Researcher: Which surface of the target, an acyl-CoA thioesterase, does this 82-residue minibinder cover?

Target sequence: MRMFSMLVPKDPAERLARNFLLREQTIRYKHPLETWETPVRIEAWVTDVKRVSLTFHFEVKDDERVYATATSVVAGYDSIRSGIRRFEQDELDVFNSYADSTQDAGN

Starting binder: MSLAERILAELAERIPPPRPGEPVEMEIDRRRGIVTIEADGERREYSLEDVLRAAREEPEDPEVVAMFYWSQFRLLLLVVRE

A model of the two together, with the target as the first chain:
């Protein structure tokens, strides 16, 4: 069972109150991708978890170079109140479990 | 339920978003027209056409994991240009 799927409330009203919104997406092009003779990869991970938002980071690359990077900022949203919401603690516990490996930066 | 919605729901259920140091890898083979998504020992193949179709749909009430994959599909749409 996947941890994120366990966060989906069964009550439709609760789902709308604990919704999400794509707030921002940025793309930085580093090198042109002019040919598709070999496969290209997108690697993706969580980089930052805050009380009201989390950030996904992406790299488009092959074995030789990174062609582009991107970020997506996803905010918590309460569709019933029509406003940005704080994440609930159970949501934060899950999101932070995916970010905890970054604490090694002190070495 | 559209094919795009089915793909996103399947990925959200089976493949969690990655942690730093353990990224989700999406490999795009345009010559064969396939996209392979692999994380946490799970591997799934989809047609590139289906992924690009999914990228053009805006999810209405998505799980956060579905937002993660949809963001990648949107990025792919910009990179592929076709």
């Amino acid at each position: 069972m996947r941890m994120f799927s366990m966060l989906v409330p069964k009550d439709p009203a609760e789902r709308l109150a604990r919704n999400f919104l794509l707030r921002e997406q940025t793309i930085r092009y580093k090198h042109p991708l002019e040919t598709w003779e070999t496969p290209v990869r997108i690697e993706a991970w969580v980089t930052d978890v805050k009380r009201v938002s989390l950030t996904f980071h992406f790299e488009v690359k092959d074995d030789e170079r990174v062609y582009a990077t991107a970020t997506s900022v996803v905010a918590g949203y309460d569709s019933i109140r029509s406003g940005i919401r704080r994440f609930e603690q159970d949501e934060l516990d899950v999101f932070n479990s995916y970010a905890d490996s970054t604490q090694d930066a002190g070495n | 339920m559209s094919l795009a919605e089915r793909i996103l729901a399947e990925l959200a259920e089976r493949i969690p978003p990655p942690r730093p140091g353990e990224p989700v890898e999406m490999e795009i083979d345009r010559r064969r027209g396939i996209v392979t998504i692999e994380a946490d020992g799970e591997r799934r193949e989809y047609s590139l056409e289906d992924v690009l179709r999914a990228a053009r749909e805006e999810p209405e009430d998505p799980e956060v994991v579905a937002m993660f994959y949809w963001s990648q599909f949107r990025l792919l749409l910009l990179v592929v240009r076709e």

Modeller: It covers the edge of a β-sheet and the hydrophobic face beside it. The binder's first strand pairs with that edge, and its third helix lies across the face. All structures and outcomes here come from computation, with no experimental measurement. Each mutant is compared with the template, the best design so far.

Researcher: What does E25R+V79R do?

Modeller: Predicted affinity falls sharply, and no reliable binding mode emerges. Binder Glu25, on the strand, forms a salt bridge with target Arg41, which arginine would probably repel. The helix swap also puts a charge near target Leu33 and Val60, so either could be responsible.

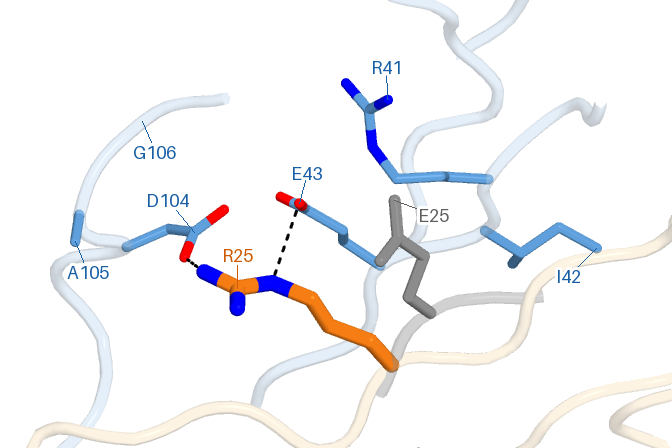
E25R near target Arg41, Ile42 and Glu43, with the old side chain gray, the new one orange and target residues blue. Each close-up shows one of several predicted models, with close polar atoms joined by dashes; the text goes by what most predictions agree on, which may be fewer bonds.

Researcher: And E27K+R30K?

Modeller: It ranks far lower and cannot be placed with confidence. In the template, Glu27 rests against target Pro39 and Arg41, and loop residue Arg30 against target Trp36. Reversing a charge beside Arg41 may hurt, as may losing arginine's flat guanidinium group beside the tryptophan.

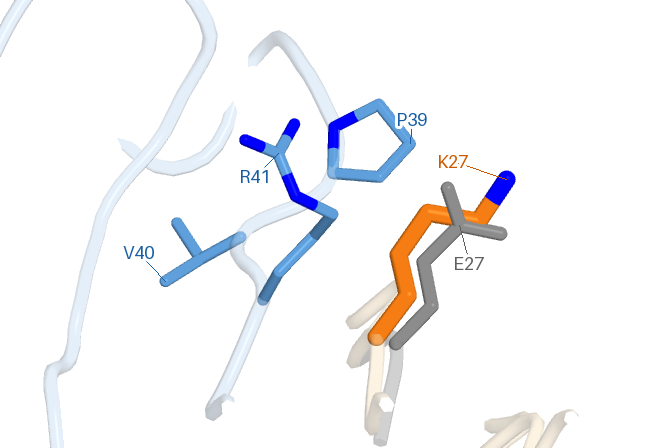
E27K overlaid on the template, by target Pro39, Val40 and Arg41.

Researcher: How does P20N+V79N fare?

Modeller: It is expected to reduce affinity greatly. Binder Pro20 only grazes target Trp45, Val46 and Ala99, and Val79 is similarly peripheral. The mutant's placement is uncertain, but asparagines might loosen the proline's loop or weaken the helix.

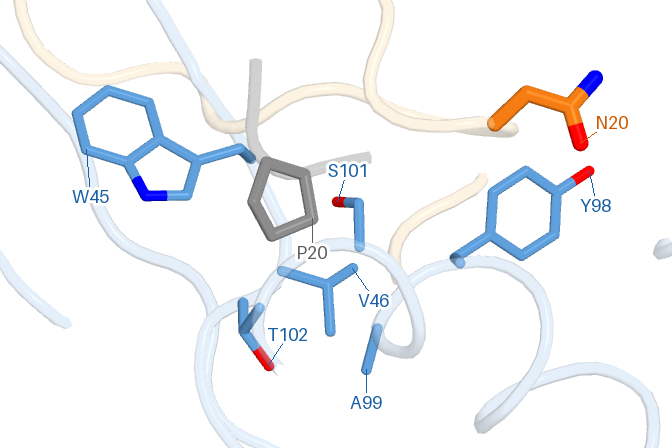
P20N overlaid on the template, by target Trp45, Val46 and Ala99.

Researcher: What about E13D+M26D?

Modeller: Predicted affinity falls steeply, leaving no trustworthy complex. Binder Glu13, in the first helix, just brushes target Arg2, whereas Met26 both pairs its backbone with target Ile42 and packs against it. A charged aspartate probably suits that hydrophobic neighbour poorly, though its effect is not isolated.

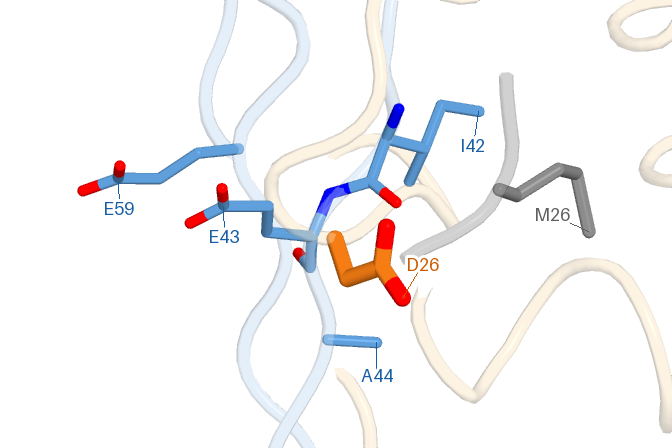
M26D overlaid on the template, by target Ile42, Glu43 and Ala44.

Researcher: What comes of W70N+L76A?

Modeller: It ranks much lower, without a dependable fit. These binder helix residues only lightly touch target Leu22 and Ile42, respectively, so contacts explain little. Removing two large hydrophobic side chains might destabilize the binder itself.

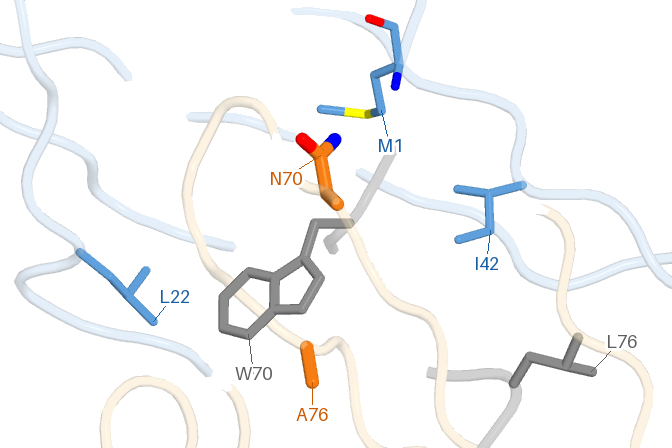
W70N+L76A with target Met1, Leu22 and Ile42.

Researcher: And I15L+M26I?

Modeller: Predicted affinity falls a long way, and the binding mode is unresolved. Binder loop residue Ile15 hardly reaches target Arg2. Both swaps stay hydrophobic, so shape may matter: a branched isoleucine might fit target Ile42 less well than flexible methionine.

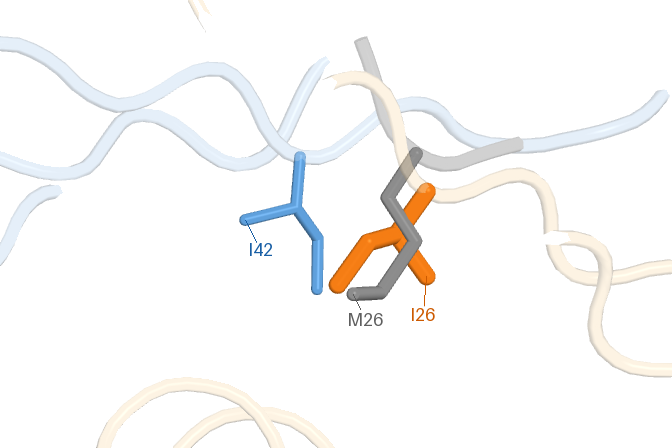
M26I beside target Ile42.

Researcher: How about I15E+R19Y?

Modeller: This pair is expected to reduce affinity severely. It replaces binder Arg19, which lies against target Tyr98, and puts a charge at a formerly hydrophobic position in the same loop. Either could disturb that loop, but there is no convincing complex to inspect.

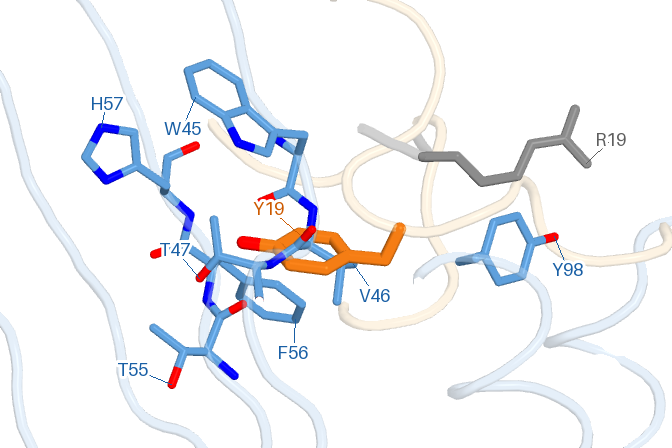
R19Y overlaid on the template, by target Trp45, Val46 and Tyr98.

Researcher: What does E63D do?

Modeller: Predicted affinity rises, and this mutant becomes the template. The binder loop residue keeps its charge and its contact with target Val8 while shortening by one carbon. Elsewhere, binder Glu13 gains a backbone hydrogen bond to target Arg2, while Ser71 and Leu75 lose their packing on target Phe58 and Val60, respectively. These mixed changes do not clearly explain the gain.

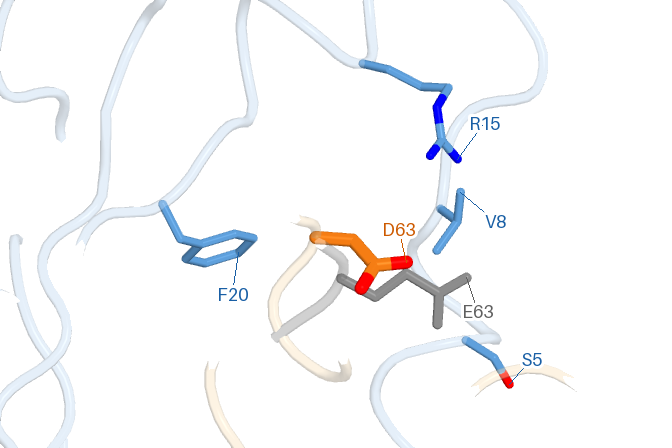
E63D among target Ser5, Val8, Arg15 and Phe20.

Researcher: And A12Y+I28W?

Modeller: It ranks far below the new template, with no credible placement. Binder Ala12 only skims target Arg2, but Ile28 pairs with the backbone of target Val40 and nestles against Trp36 and Ile42. Tryptophan may be too bulky there, although the tyrosine could contribute.

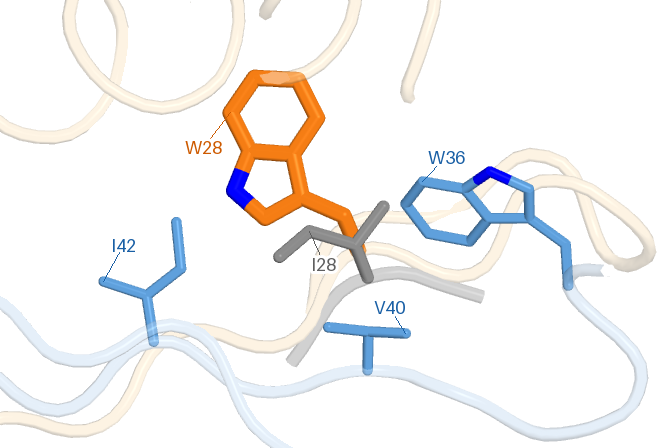
I28W overlaid on the template, by target Trp36, Val40 and Ile42.

Researcher: What happens with P62N?

Modeller: Predicted affinity is essentially unchanged, so the template stays. The binder's loop proline has little contact with target Asn19 and Phe20. Its replacement and binder Glu60 both gain backbone hydrogen bonds to Asn19, and binder Phe68 reaches target Phe58, to no evident benefit.

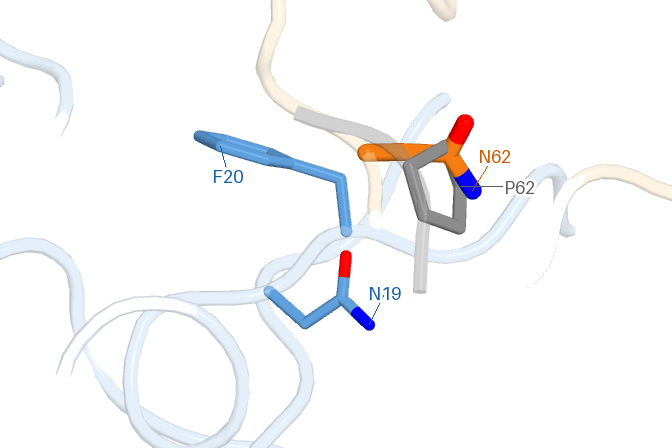
P62N beside target Asn19 and Phe20.

Researcher: How does G21A+V80A compare?

Modeller: It ranks much lower, and its position on the target is uncertain. Binder Val80, near the helix end, leans on target Trp36, which alanine may not reach. Binder Gly21 makes no lasting contact, but alanine might strain its loop.

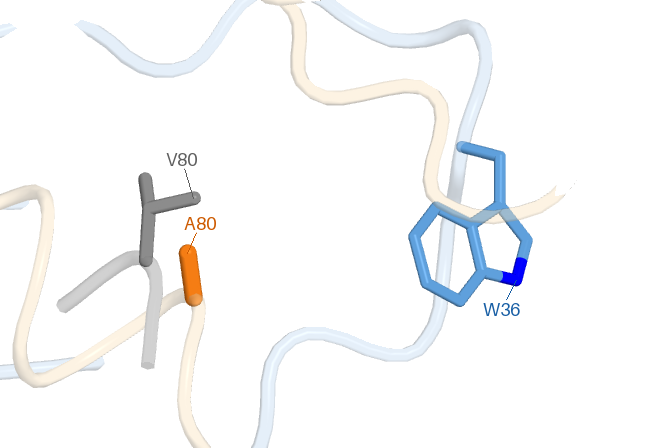
V80A beside target Trp36.

Researcher: And D63W?

Modeller: It is expected to reduce affinity greatly, with no reliable complex remaining. Both glutamate and aspartate fit here against target Val8, so the site may favor an acidic side chain or lack room for a large ring.

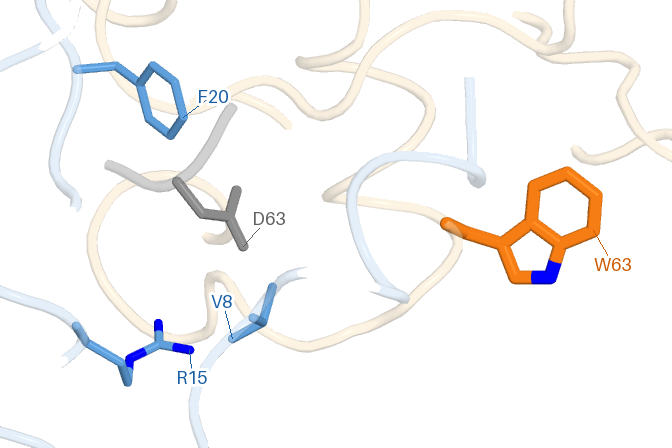
D63W overlaid on the template, by target Val8, Arg15 and Phe20.

Researcher: What about L75E?

Modeller: Predicted affinity falls drastically. The template's Leu75 projects from the helix into a hydrophobic patch of target Ile27, Ile42, Phe58 and Ala70. Burying a carboxylate there is probably costly, which would explain why no convincing fit appears.

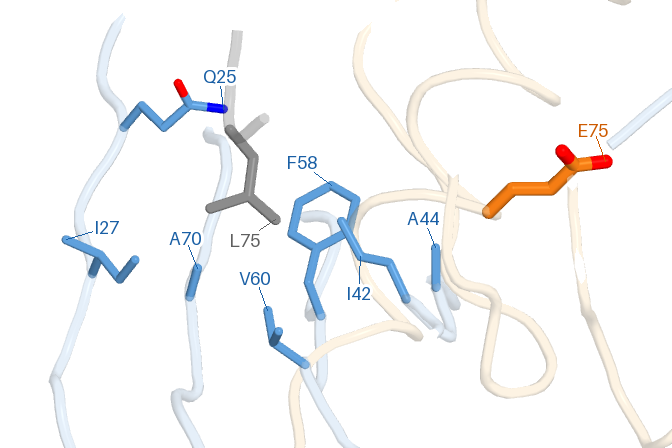
L75E overlaid on the template, by target Ile27, Ile42, Phe58 and Ala70.

Researcher: Where does M26I+R30P rank?

Modeller: Far lower, with its binding mode unsettled. It alters the binder side chains that meet target Ile42 and Trp36, and proline may also distort the loop after the strand. The two effects cannot be separated.

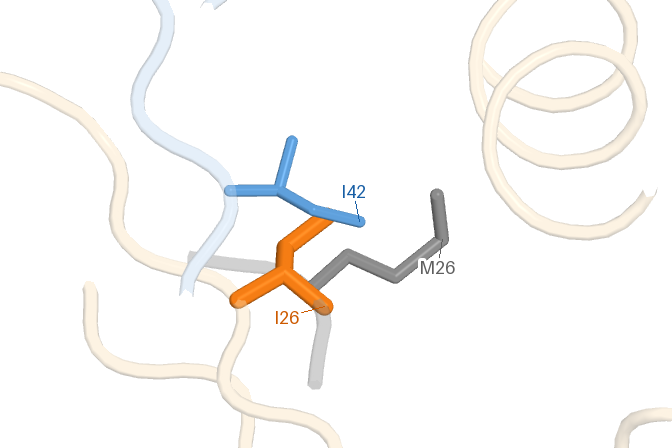
M26I next to target Ile42.

Researcher: What does P23V do?

Modeller: Predicted affinity falls, though less drastically. Valine, just before the binder strand, keeps proline's contact with target Glu43. The third helix gains packing on target Trp45, Phe56 and Phe58, but binder Trp70 leaves target Leu22, and backbone hydrogen bonds to target Arg2 and Gln25 disappear. Proline's rigidity may help seat the binder.

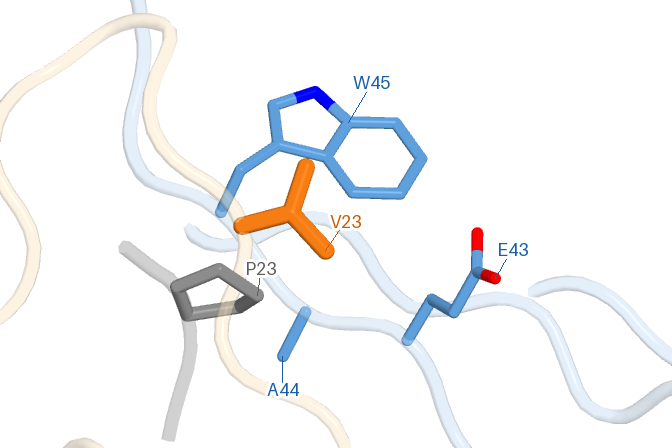
P23V with target Glu43, Ala44 and Trp45.

Researcher: And M26L+L75V?

Modeller: It ranks far lower and lacks a dependable placement. Leucine changes the shape offered to target Ile42, while valine may be too short for the patch around target Phe58. Hydrophobicity alone seems insufficient at one or both positions.

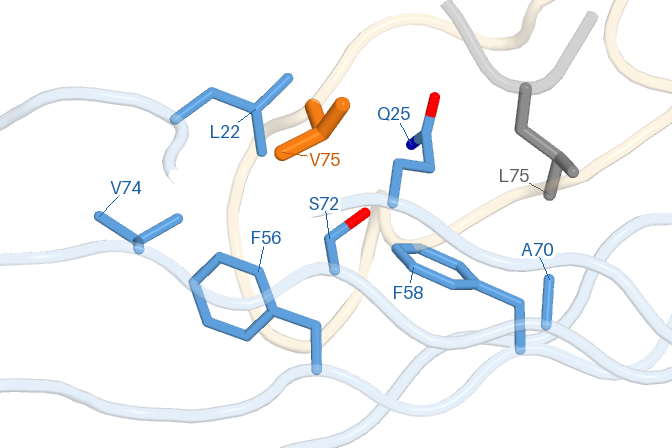
L75V overlaid on the template, by target Phe56, Phe58 and Ala70.

Researcher: How does D29A fare?

Modeller: It is expected to reduce affinity sharply, and no clear binding mode survives. Binder Asp29 rests on target Pro39, which hardly explains so large an effect. Aspartates often stabilize turns, so it may support the binder's adjoining loop.

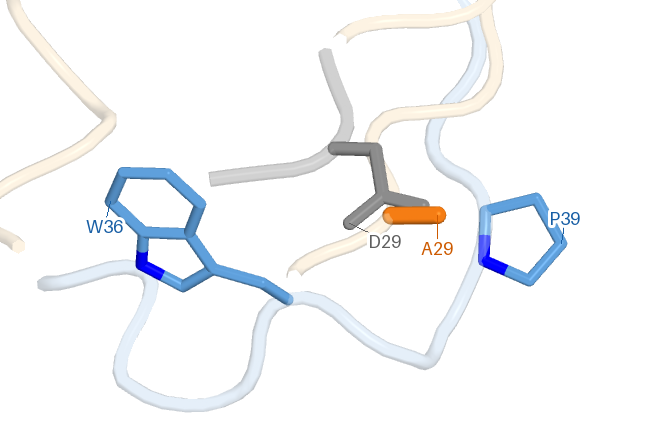
D29A near target Trp36 and Pro39.

Researcher: What about V65A+E82Q?

Modeller: Predicted affinity rises greatly, making this the template. In the helix, Ala65 keeps valine's contact with target Phe4, and binder Pro18 and Tyr69 now pack on that ring too. Binder Leu75 regains target Val60, while Glu13 loses its hydrogen bond to target Arg2. The terminal Gln82 brushes target Tyr29, where glutamate has no consistent contact. The smaller alanine may let the binder close around Phe4, but neither swap is assessed alone.

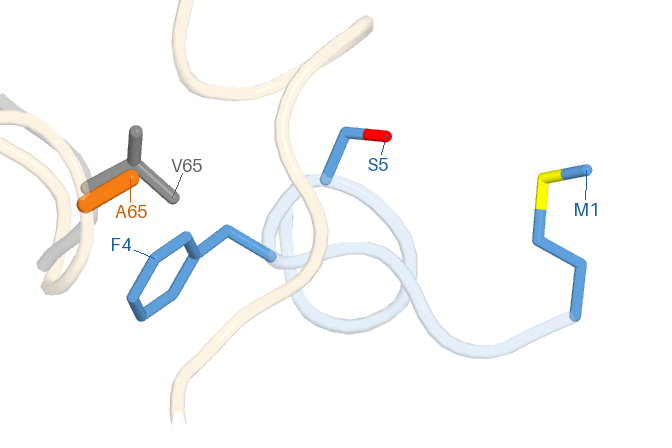
V65A with target Met1, Phe4 and Ser5.

Researcher: Which design ranks highest overall?

Modeller: The one carrying E63D+V65A+E82Q, which ranks far above the start and has a confidently predicted interface.

Its sequence: MSLAERILAELAERIPPPRPGEPVEMEIDRRRGIVTIEADGERREYSLEDVLRAAREEPEDPDVAAMFYWSQFRLLLLVVRQ

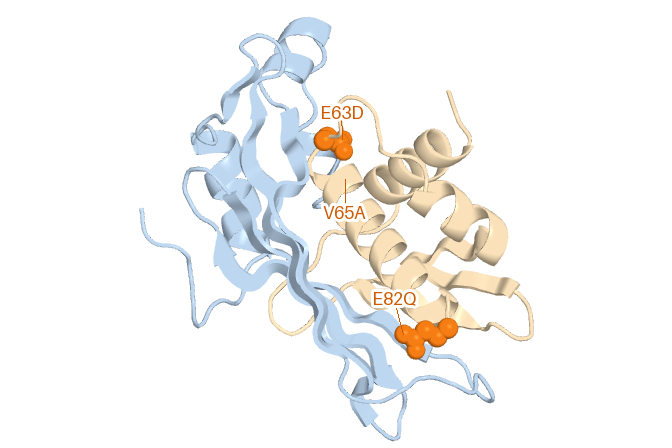
The whole final complex, with the target pale blue, the binder pale orange and the side chains changed by E63D+V65A+E82Q as orange spheres.

Researcher: What does this target want from a binder?

Modeller: The predictions favor a strand whose Val24, Met26 and Ile28 pair with the backbone of target Ala44, Ile42 and Val40, with an acidic Glu25 facing target Arg41. They also favor a helix that lays hydrophobic Val64, Met67, Phe68 and Leu75 across the sheet, while binder Ile28, Arg30, Val79 and Val80 gather around target Trp36.

Single swaps support keeping the binder's rigid Pro23, its short acidic Asp29 and Asp63, and its hydrophobic Leu75, while position 62 accepts proline or asparagine. Paired swaps suggest, less firmly, methionine at 26 and a small side chain at 65 beside target Phe4. The predictions disfavor a carboxylate at 75 and a bulky ring at 63 and, more tentatively, extra bulk at 28 or positive charges facing target Arg41.